# Fitting a minibinder to the arginine-rich face of YhbY

One arginine, projecting from a helix of the ribosome assembly RNA-binding protein YhbY from Desulfacinum, met both interface helices of the 73-residue minibinder that began this run. The structures and binding effects described here all came from computation, and none was measured.

Target sequence: MSGKQRGHLKSLAHKLRPVARIGQEGITPGVISEIRKQLLHHELIKVKWADLSSEEGPKKEQARQLARRVGAHFVQLLGHNVVLYRAPDAGAMEDGRAPKIRLP

Starting binder: SEEEEEREERLLAEARERVAELKEEFREAVRRFGRAALETYLRNNAAPWAEDSERVGRWVYDTFLALYREVTA

Co-folded model of the target and the binder:
Amino acid sequence: MSGKQRGHLKSLAHKLRPVARIGQEGITPGVISEIRKQLLHHELIKVKWADLSSEEGPKKEQARQLARRVGAHFVQLLGHNVVLYRAPDAGAMEDGRAPKIRLP
Amino acid sequence: SEEEEEREERLLAEARERVAELKEEFREAVRRFGRAALETYLRNNAAPWAEDSERVGRWVYDTFLALYREVTA
Repeated sequence: MSGKQRGHLKSLAHKLRPVARIGQEGITPGVISEIRKQLLHHELIKVKWADLSSEEGPKKEQARQLARRVGAHFVQLLGHNVVLYRAPDAGAMEDGRAPKIRLP
Repeated sequence: SEEEEEREERLLAEARERVAELKEEFREAVRRFGRAALETYLRNNAAPWAEDSERVGRWVYDTFLALYREVTA
């Protein structure tokens, strides 16, 4: 993902509300499954990570690890909000779902 | 540097585990959707790794391409 593409996604993410939350138990299989589900329906999502703390390492690295585990691009960490992007898969495209976001 | 090499080795181990989890799903997607499946997987499951390490991203990319060639041979 280029810096230009990331900048575009950050601009689109400004108005998003969180669609998923990572709570006190952290990244659980259930949280992973819920985020993957949201990414099937929404190419760009915001995830609230209330207890994200630098005590377990750099916050951006933790957010990047989350993105890798859910099969998405890390776009931005702004406070306790992580912005993730995933393009539609081949099955969604065959079902007539066009990409909603055009990347520059 | 020694720190960067250690980081990349940890990332590579993580990538190997993730690719192992995805192998059968990927093969099935290639059987059903051909090249479109390869393109989707590279975009969503290889390119993000390259943002953290070019070396690891290249390994993930090459691995999915090899699997694609096996399925389509």

That arginine was the target's Arg68, which lay against binder Leu11 and Trp49 and formed salt bridges with binder Glu14 and Asp52. From there the binder's second helix ran past the target's strand residue His73 to the loop spanning Arg86 to Asp89. Each variant was built on, and compared with, the best design so far, called the incumbent.

## 1. Thr40Ser

With Thr40Ser introduced, the predicted verdict for binding was improvement. In the binder's second helix, threonine had packed on target Asp89 and hydrogen-bonded to the backbone of Ala90. Serine only grazed target Pro88, Asp89 and Ala90, so the contacts did not explain the gain. This variant became the incumbent.

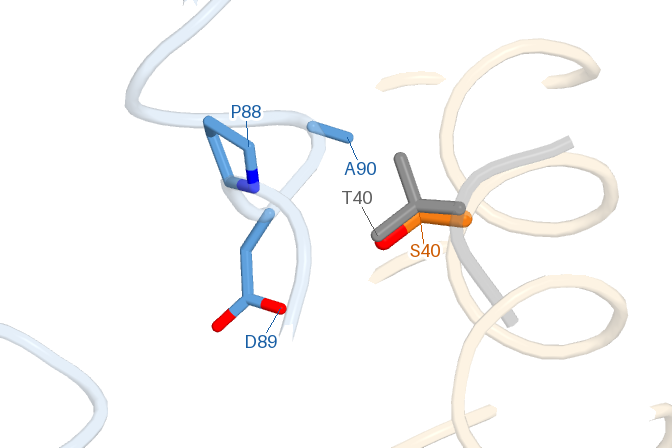
Thr40Ser beside target Pro88, Asp89 and Ala90, with the old side chain gray, the new one orange and target residues blue. Throughout, dashed lines are the polar contacts of just the one model drawn; a bond that most other predictions lack is treated as absent in the text.

## 2. Phe33Gly/Thr72Val

The computed effect of Phe33Gly/Thr72Val on binding was negative. Phe33, in the binder's first helix, had rested on target Ala90, Gly91 and Glu94, and glycine gave up that packing. Binder position 72, in the third helix, made no lasting contact as either residue. The missing ring was the likelier cause, though this pair could not establish it.

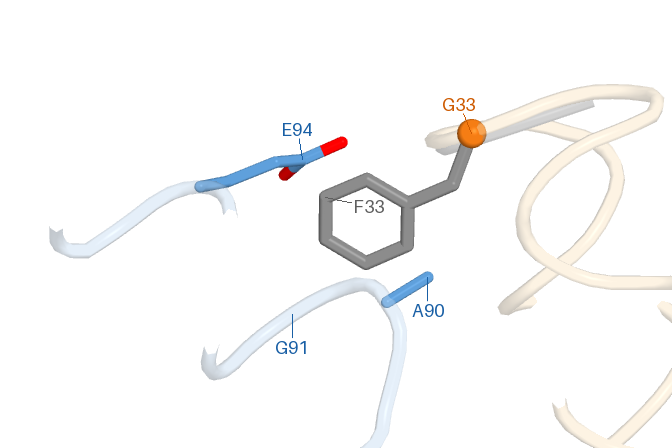
Phe33Gly with target Ala90, Gly91 and Glu94.

## 3. Asp52Tyr

Asp52Tyr was evaluated against the target, and the predicted call was strongly unfavorable. In the binder's second helix, aspartate had formed salt bridges with target Arg64 and Arg68, despite sitting near the like-charged Glu61. Tyrosine merely packed on those arginines. In this background, ring packing apparently could not replace the charge pairing.

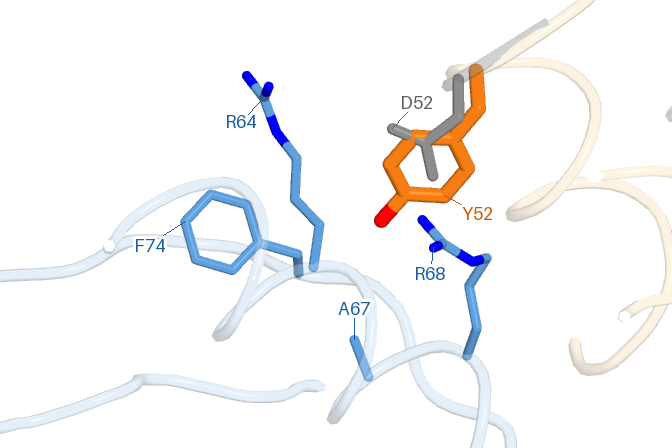
Asp52Tyr among target Arg64, Ala67, Arg68 and Phe74.

## 4. Ala47Pro/Trp49Tyr/Asp52Tyr

The thing to know about Ala47Pro/Trp49Tyr/Asp52Tyr is that it greatly weakened the modelled interaction. Binder Pro47 packed on target His73, which alanine had only brushed. Binder Tyr49 kept tryptophan's contact with target Arg68, and binder Pro48 joined it there. Tyr52 packed on and hydrogen-bonded to target Arg64, but the aspartate's salt bridges were again gone, making that loss the natural suspect.

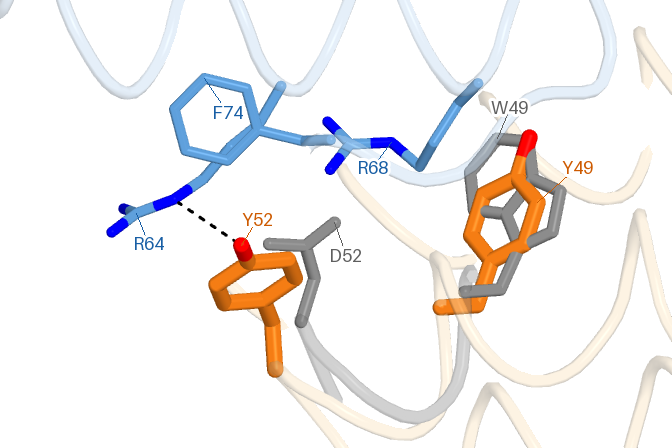
Asp52Tyr and Trp49Tyr with target Arg64, Arg68 and Phe74.

## 5. Arg7Tyr

The Arg7Tyr variant, built from the incumbent, was predicted to bind about equally well. Arginine, early in the binder's first helix, had no stable partner on the target, whereas tyrosine packed against and hydrogen-bonded to target Glu61. The new contact brought no clear benefit, and Arg7 stayed.

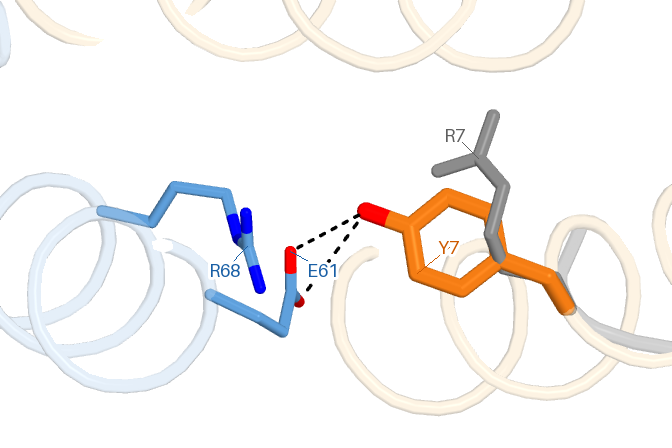
Arg7Tyr near target Glu61 and Arg68.

## 6. Asn45Gln

Introducing Asn45Gln into the binder's second helix lowered its predicted affinity. Asparagine had lightly touched target Gly71 and Arg86, while glutamine grazed only Arg86. The longer, more flexible amide may have fitted this spot less well, but such faint contacts offered little explanation.

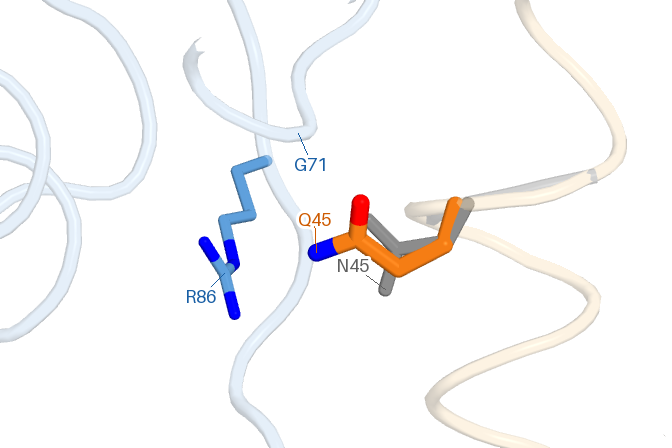
Asn45Gln with target Gly71 and Arg86.

## 7. Arg18Gln/Asp52Trp

When Arg18Gln/Asp52Trp was introduced, the computed verdict was severe impairment. Arg18, in the binder's first helix, had hydrogen-bonded to the backbone of target Arg69 while lying close to the like-charged Arg36. Binder Asp52 had paired with target Arg64 and Arg68. The variant could not be placed reliably, so its contacts were unknown, although losing Asp52 had already proved costly in this background.

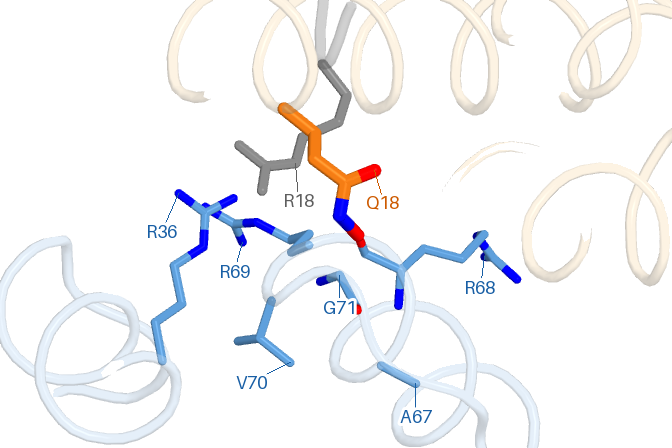
Arg18Gln with target Arg36 and the stretch from Ala67 to Gly71.

## 8. Phe33Tyr

The predicted effect of Phe33Tyr on binding was essentially neutral. Tyrosine covered target Ala90, Gly91 and Glu94 as phenylalanine had. This small helical patch seemed to accept either flat ring and to gain nothing from a hydroxyl. The incumbent kept Phe33.

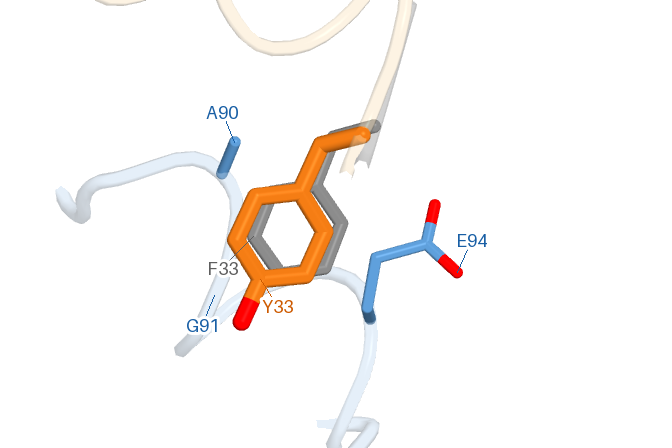
Phe33Tyr against target Ala90, Gly91 and Glu94.

## 9. Ala47Pro/Trp49Tyr

Ala47Pro/Trp49Tyr was evaluated, and the computed call for binding was favorable. Proline turned alanine's glancing touch on target His73 into packing, plausibly by presenting a rigid, nonpolar ring to the imidazole. Tyrosine took over tryptophan's place on target Arg68. Both mutations were carried forward, their separate shares unresolved. Variant 4 had differed only by Asp52Tyr, which tied its poor showing to that mutation.

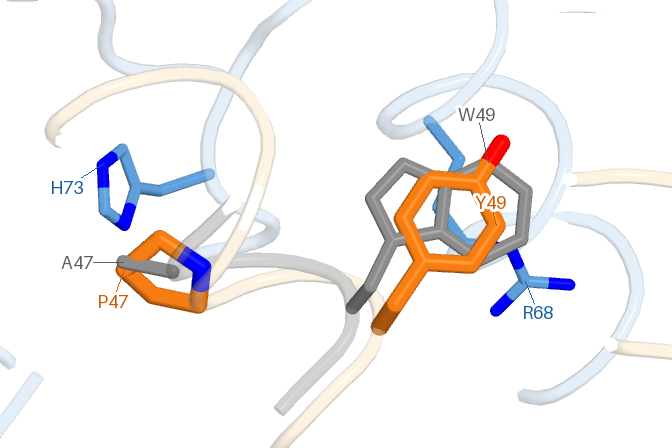
Trp49Tyr and Ala47Pro with target Arg68 and His73.

## 10. Ser40Glu/Arg43Glu

What mattered about Ser40Glu/Arg43Glu was that it sharply weakened the predicted interaction. Where serine had skimmed the target loop, Glu40 formed a salt bridge with Arg86, packed on Asp89 and hydrogen-bonded to the Ala90 backbone. Binder Glu43 retained arginine's main-chain hydrogen bond to target His73 and its packing on Ala87. Binder Pro48, however, shifted from target His73 to Arg68. That shift, or added negative charge near target Asp89, may have outweighed the new contacts.

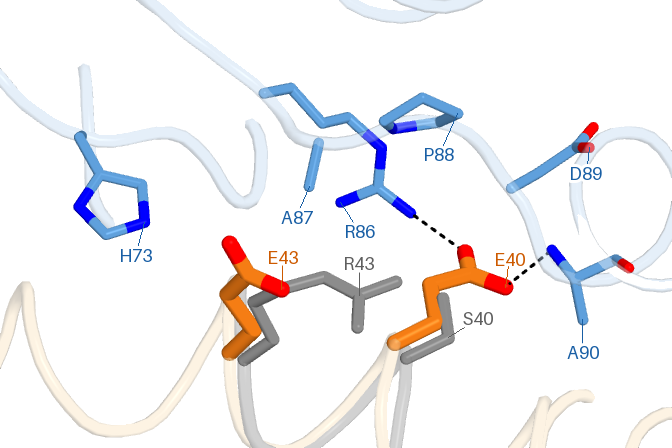
Ser40Glu and Arg43Glu with target His73 and residues Arg86 to Ala90.

## 11. Arg7Leu/Glu14Asp/Pro47Ser

Made from the incumbent, Arg7Leu/Glu14Asp/Pro47Ser was by far the weaker binder in the prediction. Binder position 7 still had no lasting contact, and the shorter Asp14 preserved the salt bridge to target Arg68. Ser47 only brushed target His73, where proline had packed. Binder Asn44 also lost its packing on target Ala87, and binder Asp52 came close to target Glu61. A looser second helix was a plausible cause, but no single mutation could be blamed.

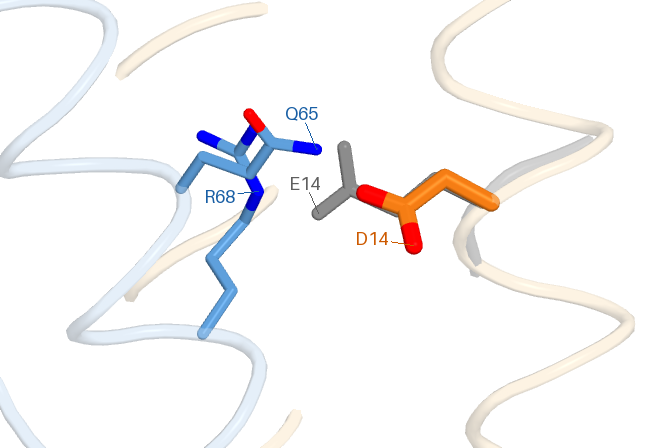
Glu14Asp beside target Gln65 and Arg68.

## 12. Arg7Glu

Introducing Arg7Glu left the binder's computed affinity about where it was. Neither side chain held a contact with the target. Even a charge reversal went unnoticed, suggesting that this position was permissive, and the mutation was not retained.

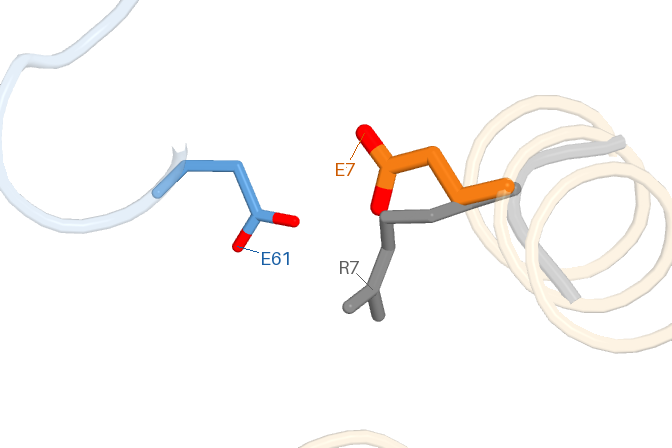
Arg7Glu with target Glu61.

## 13. Asn44Asp

With Asn44Asp in place, the predicted verdict was a large impairment. Binder Asn44 had packed on target Arg86 and Ala87 and hydrogen-bonded to the Ala87 backbone, and the variant had no trustworthy bound arrangement. Aspartate has nearly the same shape but lacks the amide's hydrogen-bond donor. If asparagine was donating to a backbone carbonyl, a carboxylate would have been a poor substitute, even beside an arginine.

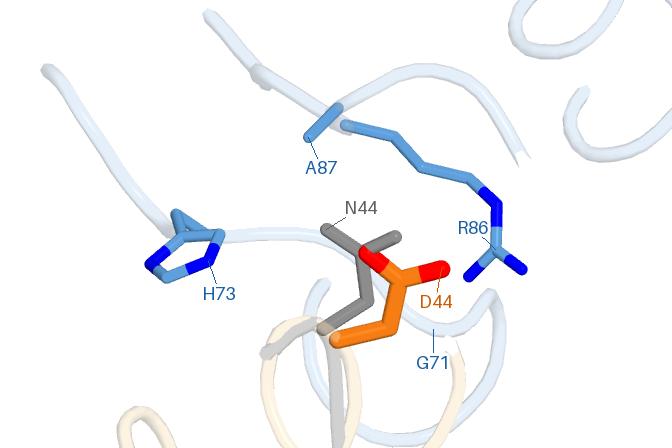
Asn44Asp, laid onto the earlier design's pose, with target Gly71, His73, Arg86 and Ala87.

## 14. Arg43Thr/Pro48Lys

The modelled effect of Arg43Thr/Pro48Lys on binding was strongly negative. Binder Arg43 had packed on target Ala87 and bonded through its backbone to His73, on which binder Pro48 also rested. No dependable pose emerged. Threonine is a poorer helix former, and lysine brought positive charge toward an arginine-rich surface, so either could have contributed.

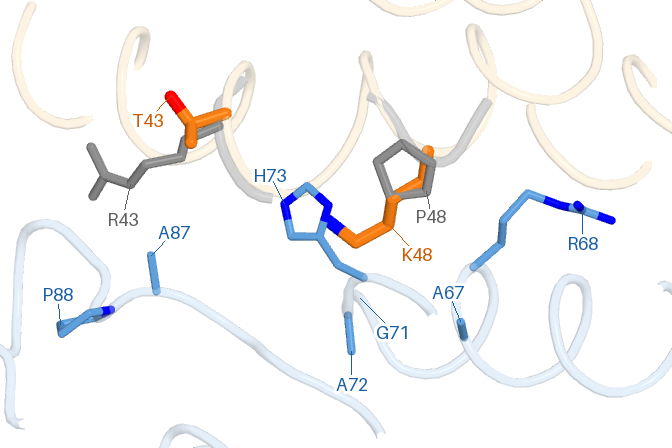
Pro48Lys and Arg43Thr with target Ala67, Arg68, Gly71 to His73, Ala87 and Pro88.

## 15. Tyr49Trp

Tyr49Trp was assessed for binding, and the predicted call was strongly unfavorable. The restored tryptophan still packed on target Arg68, but neighboring binder Pro48 lost its packing on target His73. With Pro47 present, the bulkier indole may have disturbed the seating of the helix. In this setting tyrosine clearly mattered in its own right.

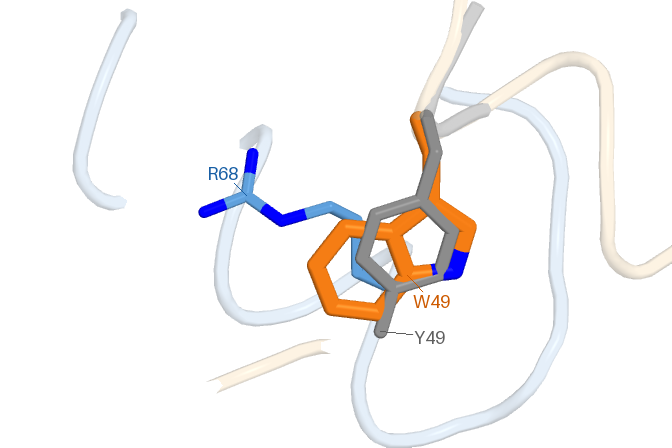
Tyr49Trp against target Arg68.

## 16. Arg7Tyr/Asn45His/Asp52Tyr

The point about Arg7Tyr/Asn45His/Asp52Tyr is that it strengthened the predicted interaction. Tyr7 packed on and hydrogen-bonded to target Glu61, where arginine had been idle. His45 converted asparagine's faint touches into packing on target Gly71 and a hydrogen bond to Arg86. Tyr52 exchanged the aspartate's salt bridges for packing and a hydrogen bond on target Arg64.

Elsewhere, binder Ser40 gained a hydrogen bond to target Asp89, and binder Pro48 reached target Arg68. Against that, binder Arg18 neared the like-charged target Arg69, and binder Glu21 lost a salt bridge to target Arg36.

All three mutations entered the incumbent. Asp52Tyr had been very costly on this background in variant 4, so its effect evidently depended on its companions. His45 was a tempting explanation, but it was never tested alone.

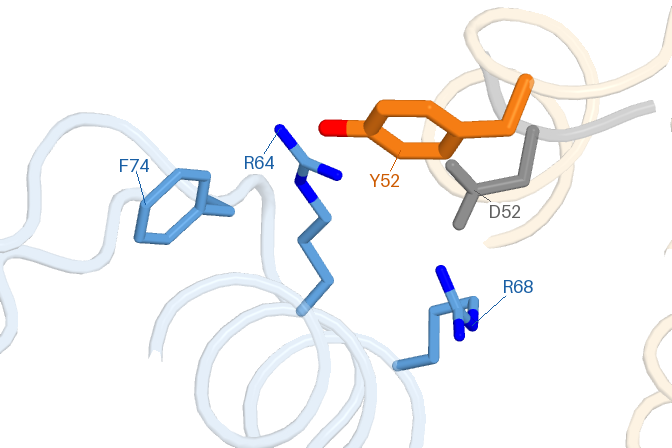
Asp52Tyr with target Arg64, Arg68 and Phe74.

## 17. Phe33Met/Tyr49Gln

Built from the new incumbent, Phe33Met/Tyr49Gln was predicted to be much the weaker binder. It removed the binder's rings from the target's Ala90 patch and from target Arg68, and no reliable complex was obtained. Flexible side chains presumably replaced those flat surfaces poorly, though the two losses could not be separated.

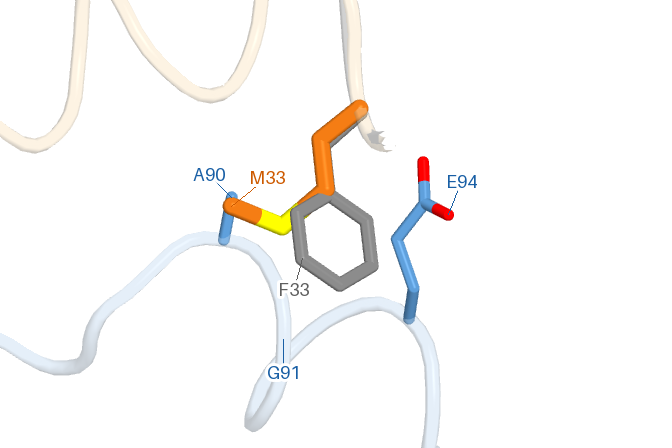
Phe33Met, laid onto the earlier design's pose, with target Ala90, Gly91 and Glu94.

## 18. Phe33Gly

Introducing Phe33Gly alone reduced the computed affinity. Packing on target Ala90, Gly91 and Glu94 vanished, and other contacts rearranged. Binder Tyr7 and Arg43 lost their hydrogen bonds to target Glu61 and His73, respectively, and binder Ser40 stopped packing on target Asp89. Binder Pro48, Glu51 and Tyr52 gained contacts with target Ala72, His73 and Arg68 in turn. The ring probably anchored one end of the interface, in keeping with variant 2.

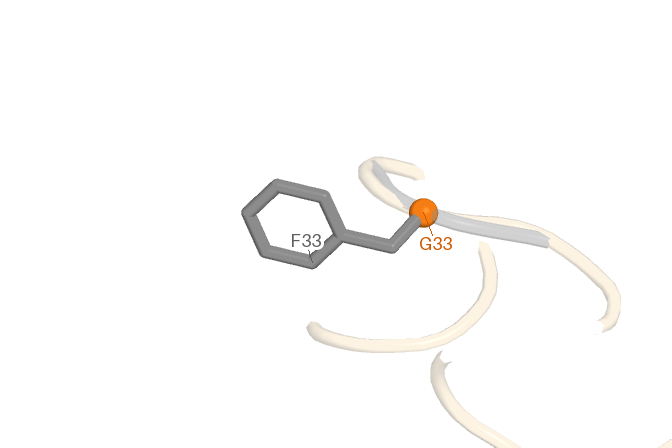
Phe33Gly, with the old binder laid onto the new pose and no target residue near enough to draw.

## 19. Arg18Met

Once Arg18Met was introduced, the predicted verdict was no real change. Binder Arg18 had packed on target Arg69 despite their shared charge, whereas methionine just grazed target Arg68, and binder Glu21 regained its salt bridge to target Arg36. Lost packing and better electrostatics may have cancelled. The incumbent stood.

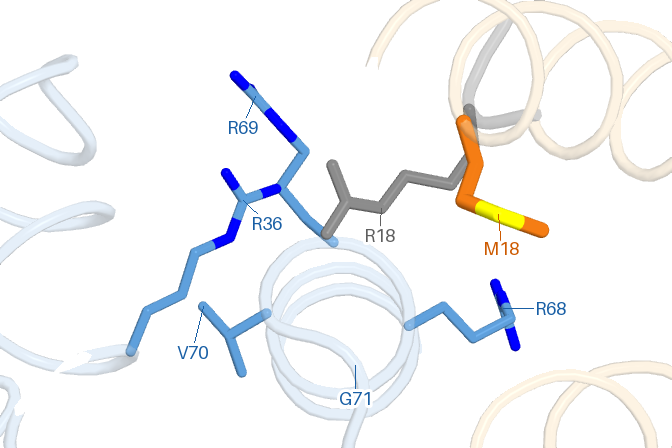
Arg18Met with target Arg36 and residues Arg68 to Gly71.

## The final design and what the target wants

The best design was variant 16, carrying Arg7Tyr/Thr40Ser/Asn45His/Ala47Pro/Trp49Tyr/Asp52Tyr. It was predicted to bind far better than the starting design, with a confidently modelled interface.

Final binder: SEEEEEYEERLLAEARERVAELKEEFREAVRRFGRAALESYLRNHAPPYAEYSERVGRWVYDTFLALYREVTA

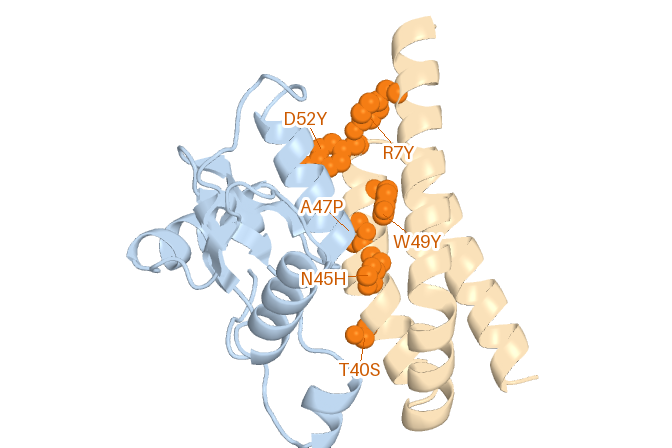
The final complex, with the target pale blue, the binder pale orange and side chains differing from the start as orange spheres.

The predictions favored close packing around target Arg68 and His73. Binder Leu11, Glu14, Pro48 and Tyr49 surrounded the arginine, with Glu14 supplying a countercharge, while Pro47 and Pro48 lay against the histidine. Beside Pro47, tyrosine was much preferred to tryptophan at position 49.

Along the target loop, they favored a small serine at binder position 40 and a neutral asparagine at 44 for the Ala87 backbone, with histidine at 45 facing target Gly71 and Arg86 in the best combination. Just beyond, binder position 33 was best served by an aromatic ring, either phenylalanine or tyrosine. At the edges, binder Glu21, Glu25 and Glu51 paired with target Arg69, Arg36 and Arg6, though none was mutated. Binder positions 7 and 18 tolerated the single changes tried.

Facing target Arg64, binder position 52 was best left as aspartate unless tyrosine came with Tyr7 and His45. The predictions argued against glycine at 33, glutamine at 45 and, despite the target's many arginines, added acids along the loop, whether Asp44 or the Glu40/Glu43 pair.